# Shaping a nanobody against a rhodanese-related sulfurtransferase

The surface this nanobody covers spans strands, loops and a helix face on its target, a rhodanese-related sulfurtransferase from Pseudomonadota. It presents a mixture of hydrophobic and charged side chains.

Target sequence: MDSISRLCAWFERKSVGQWHEDRGIKIDTIDNPGWSMKADLAGTGLQDKEFPEIRVERSQHDWFVARRNDQAFEAFGGPMNLNKMIECFLAWTE

Starting nanobody sequence: EVQLVESGGGLVQPGGSLTLSCAASGFTFSEYIMAWYRQAPGKKRELVAGILTNGQTFYMDSVKGRFTISRDNAKNSVYLQMNSLRAEDTAVYYCATLDLENVFGLTRPEAADLWGQGTLVTVSS

Co-folded model of the target and the binder:
Amino acid sequence: MDSISRLCAWFERKSVGQWHEDRGIKIDTIDNPGWSMKADLAGTGLQDKEFPEIRVERSQHDWFVARRNDQAFEAFGGPMNLNKMIECFLAWTE
Amino acid sequence: EVQLVESGGGLVQPGGSLTLSCAASGFTFSEYIMAWYRQAPGKKRELVAGILTNGQTFYMDSVKGRFTISRDNAKNSVYLQMNSLRAEDTAVYYCATLDLENVFGLTRPEAADLWGQGTLVTVSS
């Protein structure tokens, strides 16, 4: 199952509750160029699960950052790294 | 032959210190991410700390400030300095390699390419 399908399945499982519509997953483009991803953690059962900040830089266009704060998982990456950003999130949630 | 061999585990009192070592052979060590995982009795194996090829480090919050990961590419070795040990740090500690392409899954132990046999750390009064 590819990373998009796995993300969809994760979201379906977590949307069963009263997850607020303005809180969820946001994926957006950024100027760098690249992608940002934010997954709100409230109501997911992940609020107390540790995540280490990960930073990888291989080239100007091939880079990746993932971290969490109290409210959200956040990832940022170069143009070709969206699937890896999603995979990083999903690997953590297991 | 490709292998990782951990050493340095043992019995230590709470508040004590240990240094774990992992010697690698049979591959180009400097090109791989190295990480320490641990498995406590009855629990799943979990990430402790990792060190990228460029020397950048990352730590789980439970060990941040107490543990330090380092690598020596000339000796093909990675180390885990463990200070201020607590009973909850008791586990078998495993050294592992990850390809840089697999860094995105490092919080899931199945992403690691190669494992050592582990070294037991016991923290008890």

All structures and outcomes here are computed by a structural model, so they are plausible but unconfirmed by measurement. Residues are numbered sequentially along each chain, not by an antibody scheme. Each variant is made from, and compared with, the best design so far, called the current lead.

## Leu52Phe

Binder Leu52, in CDR2, only grazes target Arg55 and Val56. What does a larger, aromatic side chain do here?

Result: The variant ranks worse, and Leu52 stays. The model cannot place the binder with confidence, perhaps because the ring lacks room.

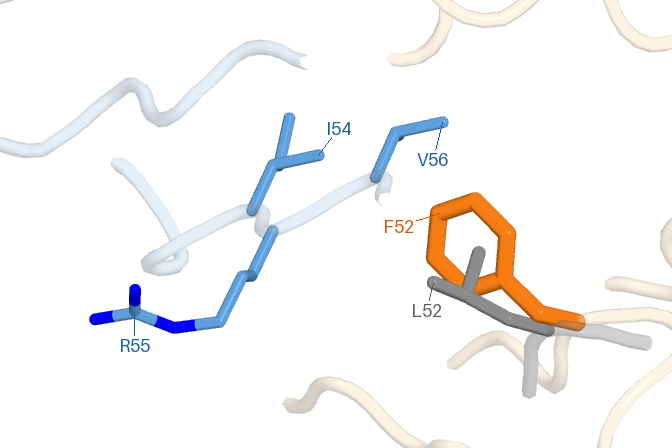
Leu52Phe beside target Ile54, Arg55 and Val56, with the old side chain gray, the new one orange and target residues blue. Here and below, any dashes link polar atoms that lie close in one sampled model; some don't hold up in repeat predictions, and the text doesn't count them.

## Gln56Tyr

Also in CDR2, binder Gln56 makes faint contact with target Arg55. How does tyrosine compare?

Result: The ranking is about the same, so the lead keeps Gln56. Tyrosine rests against target Arg55, but that contact appears to add little.

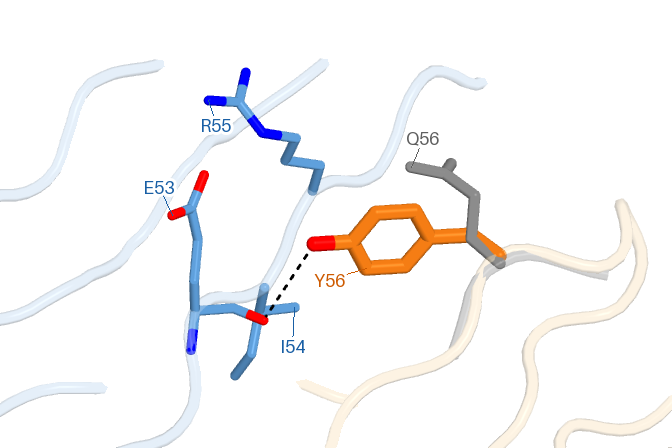
Gln56Tyr near target Glu53, Ile54 and Arg55.

## Phe104Gly

Binder Phe104, in CDR3, lies against target Phe64, Lys84 and Cys88. What happens when its side chain is removed?

Result: Predicted binding hardly changes, and the mutation is not kept. Glycine only skims the target helix, while binder Val103 gains contact with target Phe64, which may offset the missing ring.

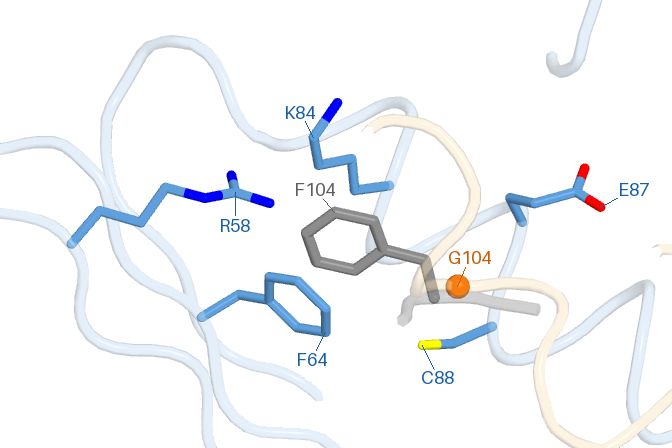
Phe104Gly with target Arg58, Phe64, Lys84, Glu87 and Cys88.

## Glu101Asp

Binder Glu101, in CDR3, forms a salt bridge with target Lys84. Does a shorter acid change the ranking?

Result: The variant ranks roughly level with the current lead, which stands. Asp101 pairs with target Arg58 instead, apparently trading one salt bridge for another of similar worth.

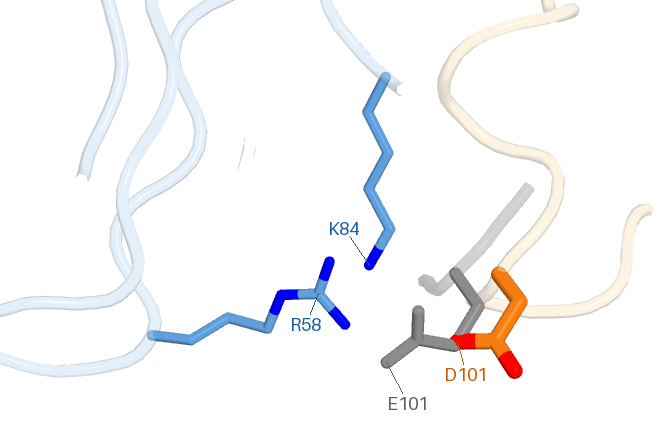
Glu101Asp with target Arg58 and Lys84.

## Leu100Glu/Phe104Tyr

In CDR3, binder Leu100 brushes target Arg58, and Phe104 sits on target Phe64, Lys84 and Cys88. What follows from adding a charge to the first and a hydroxyl to the second?

Result: Predicted binding is stronger, and this variant becomes the current lead. Glu100 makes a salt bridge and a backbone hydrogen bond with target Arg58. Tyr104 keeps the ring's contacts and hydrogen-bonds to the same arginine. Both plausibly suit that positive side chain, but their contributions cannot be separated.

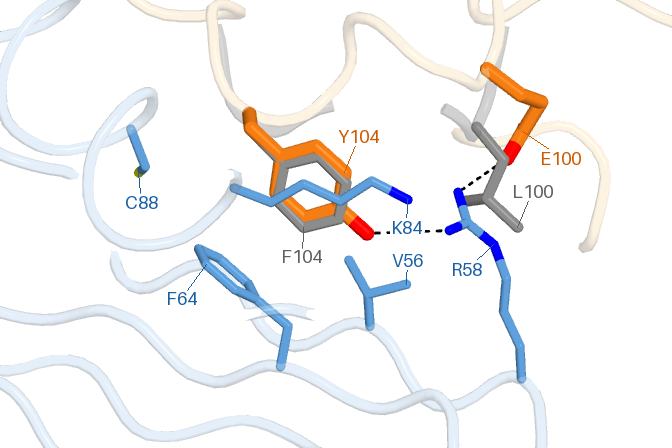
Leu100Glu/Phe104Tyr with target Val56, Arg58, Phe64, Lys84 and Cys88.

## Glu101Gly/Thr107Ile

Binder Glu101 now has no consistent target partner, while Thr107, also in CDR3, nestles against target Phe51, Pro52 and Trp92. How do glycine and isoleucine fare in their places?

Result: The pair ranks far lower and is dropped. No reliable binding arrangement emerges. Isoleucine may crowd its site, or glycine may loosen the loop, and neither can be singled out.

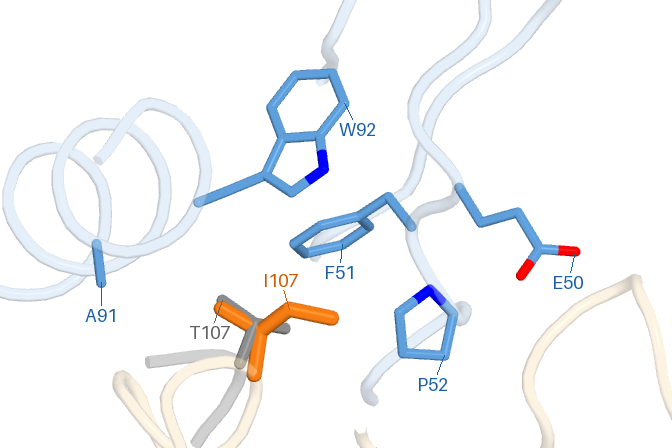
Thr107Ile among target Glu50, Phe51, Pro52, Ala91 and Trp92.

## Asn54Ser/Phe58Lys

In CDR2, binder Asn54 just reaches target Glu57, and binder Phe58 leans on target Ile54 and Arg55. What do a smaller polar residue and a positive charge do?

Result: By the model, this variant is far less likely to bind, so neither mutation is kept. Its position on the target is uncertain. A charge beside hydrophobic target Ile54 is a plausible cause, though serine may contribute.

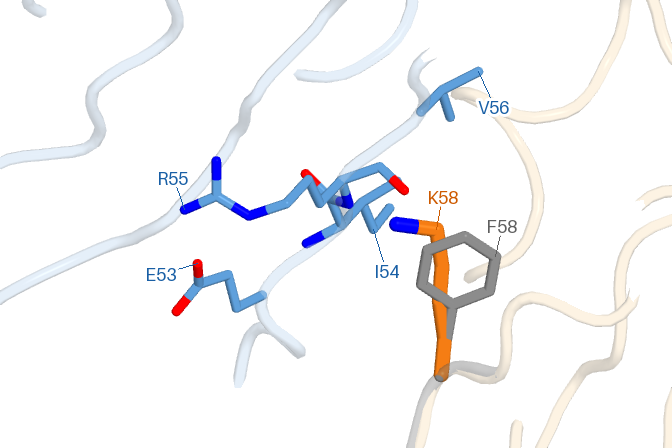
Phe58Lys, overlaid on the earlier design's pose, near target Glu53, Ile54, Arg55 and Val56.

## Phe58Asp

Here binder Phe58, against target Ile54 and Arg55, changes alone. What is the effect of a negative charge?

Result: Predicted binding is far weaker, and the lead is unchanged. Again the model finds no dependable placement. Despite the nearby target arginine, this position seems to need a nonpolar side chain.

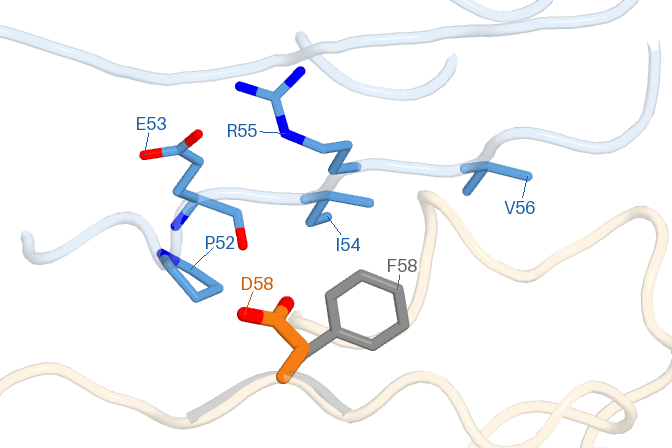
Phe58Asp, overlaid on the earlier design's pose, beside target Pro52 through Val56.

## Leu106Ile

Binder Leu106, in CDR3, has no lasting contact with the target. Does moving its branch point matter?

Result: The variant ranks higher and takes over as the current lead. Ile106 lightly touches target Ile54, and binder Phe58 loses its contact with target Arg55. These small shifts do not explain the gain.

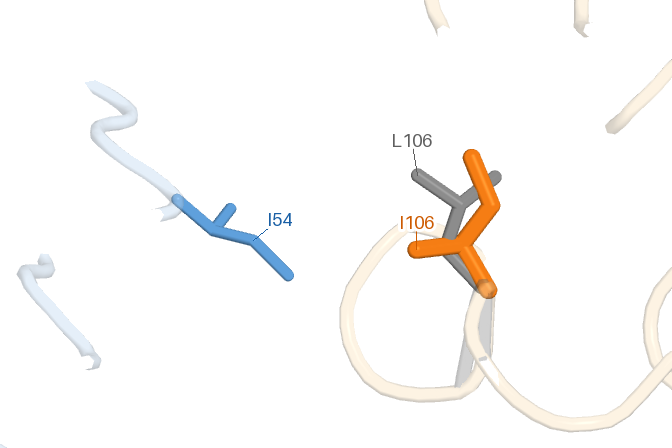
Leu106Ile beside target Ile54.

## Phe58Leu

Binder Phe58 now rests on target Pro52 and Ile54. How does a smaller hydrophobic residue compare?

Result: It ranks better, and Leu58 is carried forward. Leucine touches the same target residues, so the contacts alone do not account for the improvement. Together with the charged variants, this suggests that hydrophobic character matters here more than an aromatic ring.

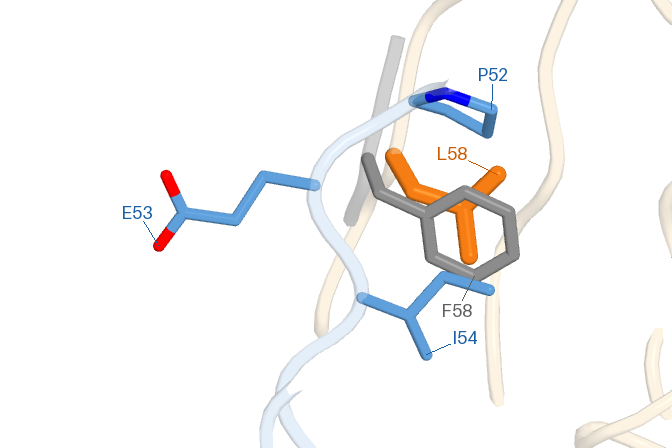
Phe58Leu with target Pro52, Glu53 and Ile54.

## Tyr104Asp

Binder Tyr104 hydrogen-bonds to target Arg58 and lies against target Phe64 and Lys84. What does aspartate do near these two positive side chains?

Result: The variant ranks far worse, and Tyr104 stays. The model settles on no clear binding arrangement. Since glycine is tolerated here in the starting design, the likelier problem is burying a charge beside target Phe64, rather than losing the ring alone.

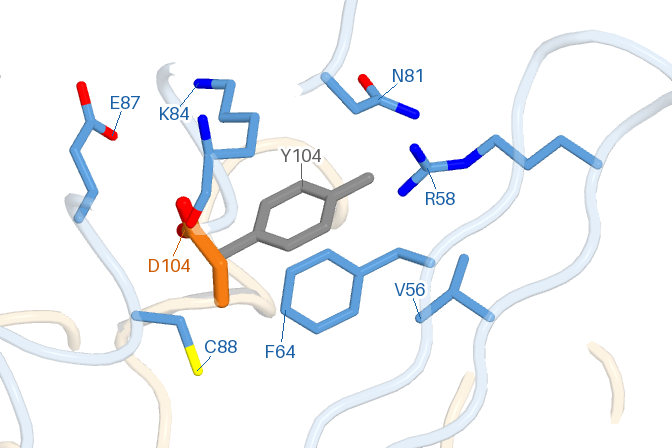
Tyr104Asp, overlaid on the earlier design's pose, among target residues including Arg58, Phe64, Lys84 and Glu87.

## Thr107Leu

In the current lead, binder Thr107 contacts target Phe51, Pro52 and Trp92 and hydrogen-bonds to the Trp92 backbone. How does leucine fare among these nonpolar neighbors?

Result: Predicted binding is much weaker, so Thr107 remains. Leucine keeps the same neighbors but loses the hydrogen bond, and binder Asp61 gains contact with target Glu50. The site probably prefers a small polar residue, which also fits the variant containing Ile107. That bond is not seen in every lead, so size may matter as much as the hydroxyl.

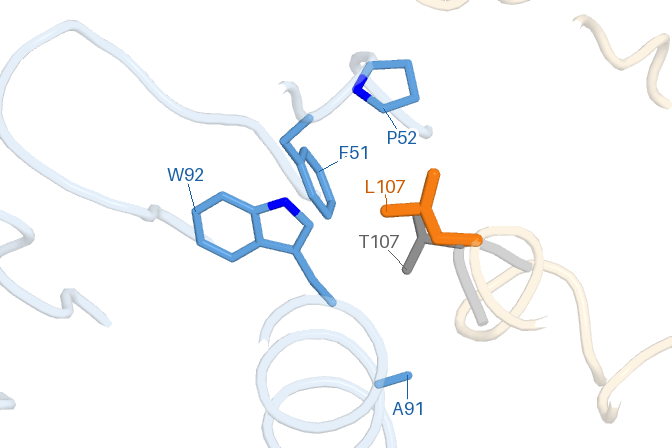
Thr107Leu among target Phe51, Pro52, Ala91 and Trp92.

## Gly105Leu

Binder Gly105, in CDR3, makes only glancing contact with target Ala91. What happens when it gains a side chain?

Result: The model rates this variant more likely to bind, and it becomes the current lead. Leu105 and Tyr104 both settle against target Glu87. Meanwhile, target Arg58 loses its salt bridge to Glu100 and its hydrogen bond to Tyr104, and binder Leu58 leaves target Ile54. Broader contact with the helix seems to outweigh these losses.

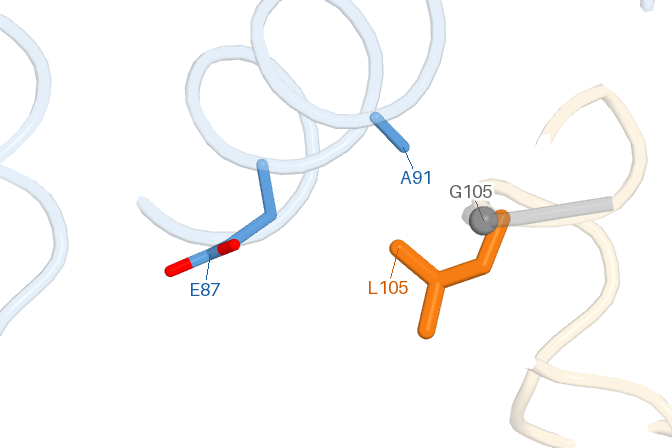
Gly105Leu beside target Glu87 and Ala91.

## Arg108Lys

Binder Arg108, in CDR3, touches target Ala91 and forms a salt bridge with target Glu94, close to the like charge of target Arg6. Does lysine behave differently?

Result: Predicted binding is essentially unchanged, and the lead retains Arg108. Lysine reproduces the same interactions, suggesting that either positive side chain serves.

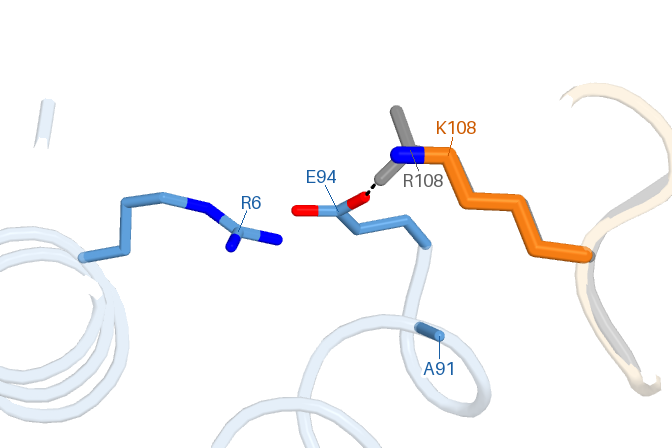
Arg108Lys with target Arg6, Ala91 and Glu94.

## Tyr104Pro

Binder Tyr104 now covers target Phe64, Lys84, Glu87 and Cys88. What does a compact, rigid proline do?

Result: The variant ranks lower and is set aside. Proline keeps these contacts except Glu87. Binder Glu101 gains a backbone hydrogen bond to target Lys84, and Leu105 reaches target Ala91, but these apparently fail to make up for the shorter reach or constrained backbone.

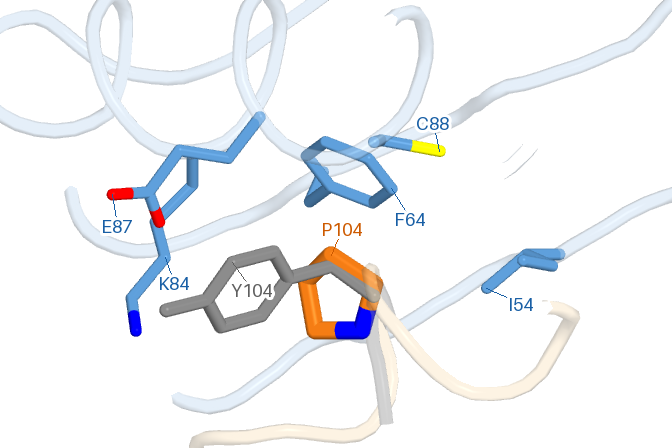
Tyr104Pro with target Ile54, Phe64, Lys84, Glu87 and Cys88.

## Tyr104Val

With binder Tyr104 still on target Phe64, Lys84, Glu87 and Cys88, how does a small, branched valine compare?

Result: Predicted binding is weaker, and tyrosine stays. Like proline, valine misses target Glu87 while binder Leu105 gains target Ala91. The shared pattern suggests that tyrosine's reach is useful in this lead, even though the starting design tolerates glycine.

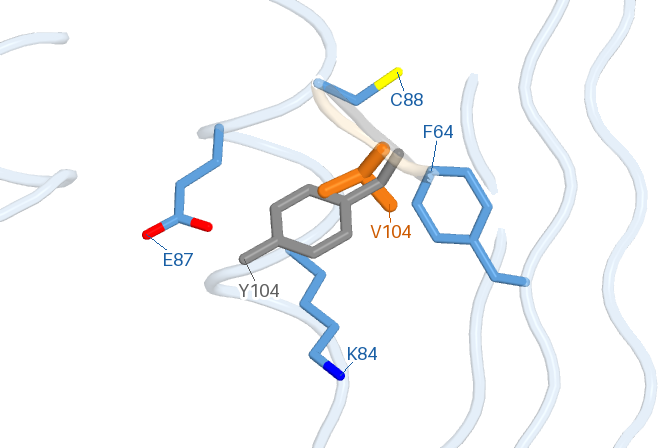
Tyr104Val with target Phe64, Lys84, Glu87 and Cys88.

## Phe58Leu/Leu100Glu/Phe104Tyr/Gly105Leu/Leu106Ile

The best design of the series carries these mutations. It ranks far better than the start, and its interface is predicted with confidence.

Final nanobody sequence: EVQLVESGGGLVQPGGSLTLSCAASGFTFSEYIMAWYRQAPGKKRELVAGILTNGQTLYMDSVKGRFTISRDNAKNSVYLQMNSLRAEDTAVYYCATLDEENVYLITRPEAADLWGQGTLVTVSS

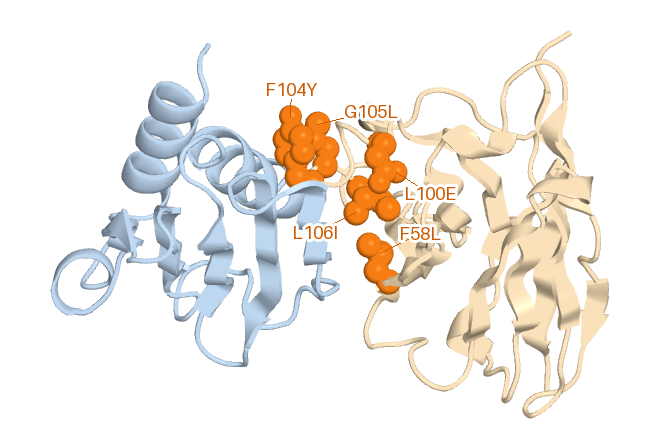
The whole final complex, with the target pale blue, the binder pale orange and side chains that differ from the start as orange spheres.

## What this target wants from a binder

The predictions favor an interface carried largely by CDR3. Binder Tyr104 and Leu105 cover target Phe64 and the neighboring helix, Val103 meets target Val56, and small, polar Thr107 fits against target Phe51, Pro52 and Trp92. Isoleucine is preferred to leucine at binder position 106, for unclear reasons.

Around this core, the model pairs binder Glu101 with target Lys84, and a positive residue at binder position 108 with target Glu94. Glu100 is favored together with Tyr104, although in the final design it holds target Arg58 only through a backbone hydrogen bond.

Outside CDR3, the predictions favor a hydrophobic residue at binder position 58, with leucine against target Pro52 the best of those tried. Binder Gln56 hydrogen-bonds to the backbone of target Arg55, and framework Met60, Asp61 and Ser62, which are never varied, meet the target loop around Glu50.

By the model, the things to avoid are a charge at binder position 58, phenylalanine at 52, aspartate, proline or valine in place of Tyr104, and a larger hydrophobic side chain in place of Thr107.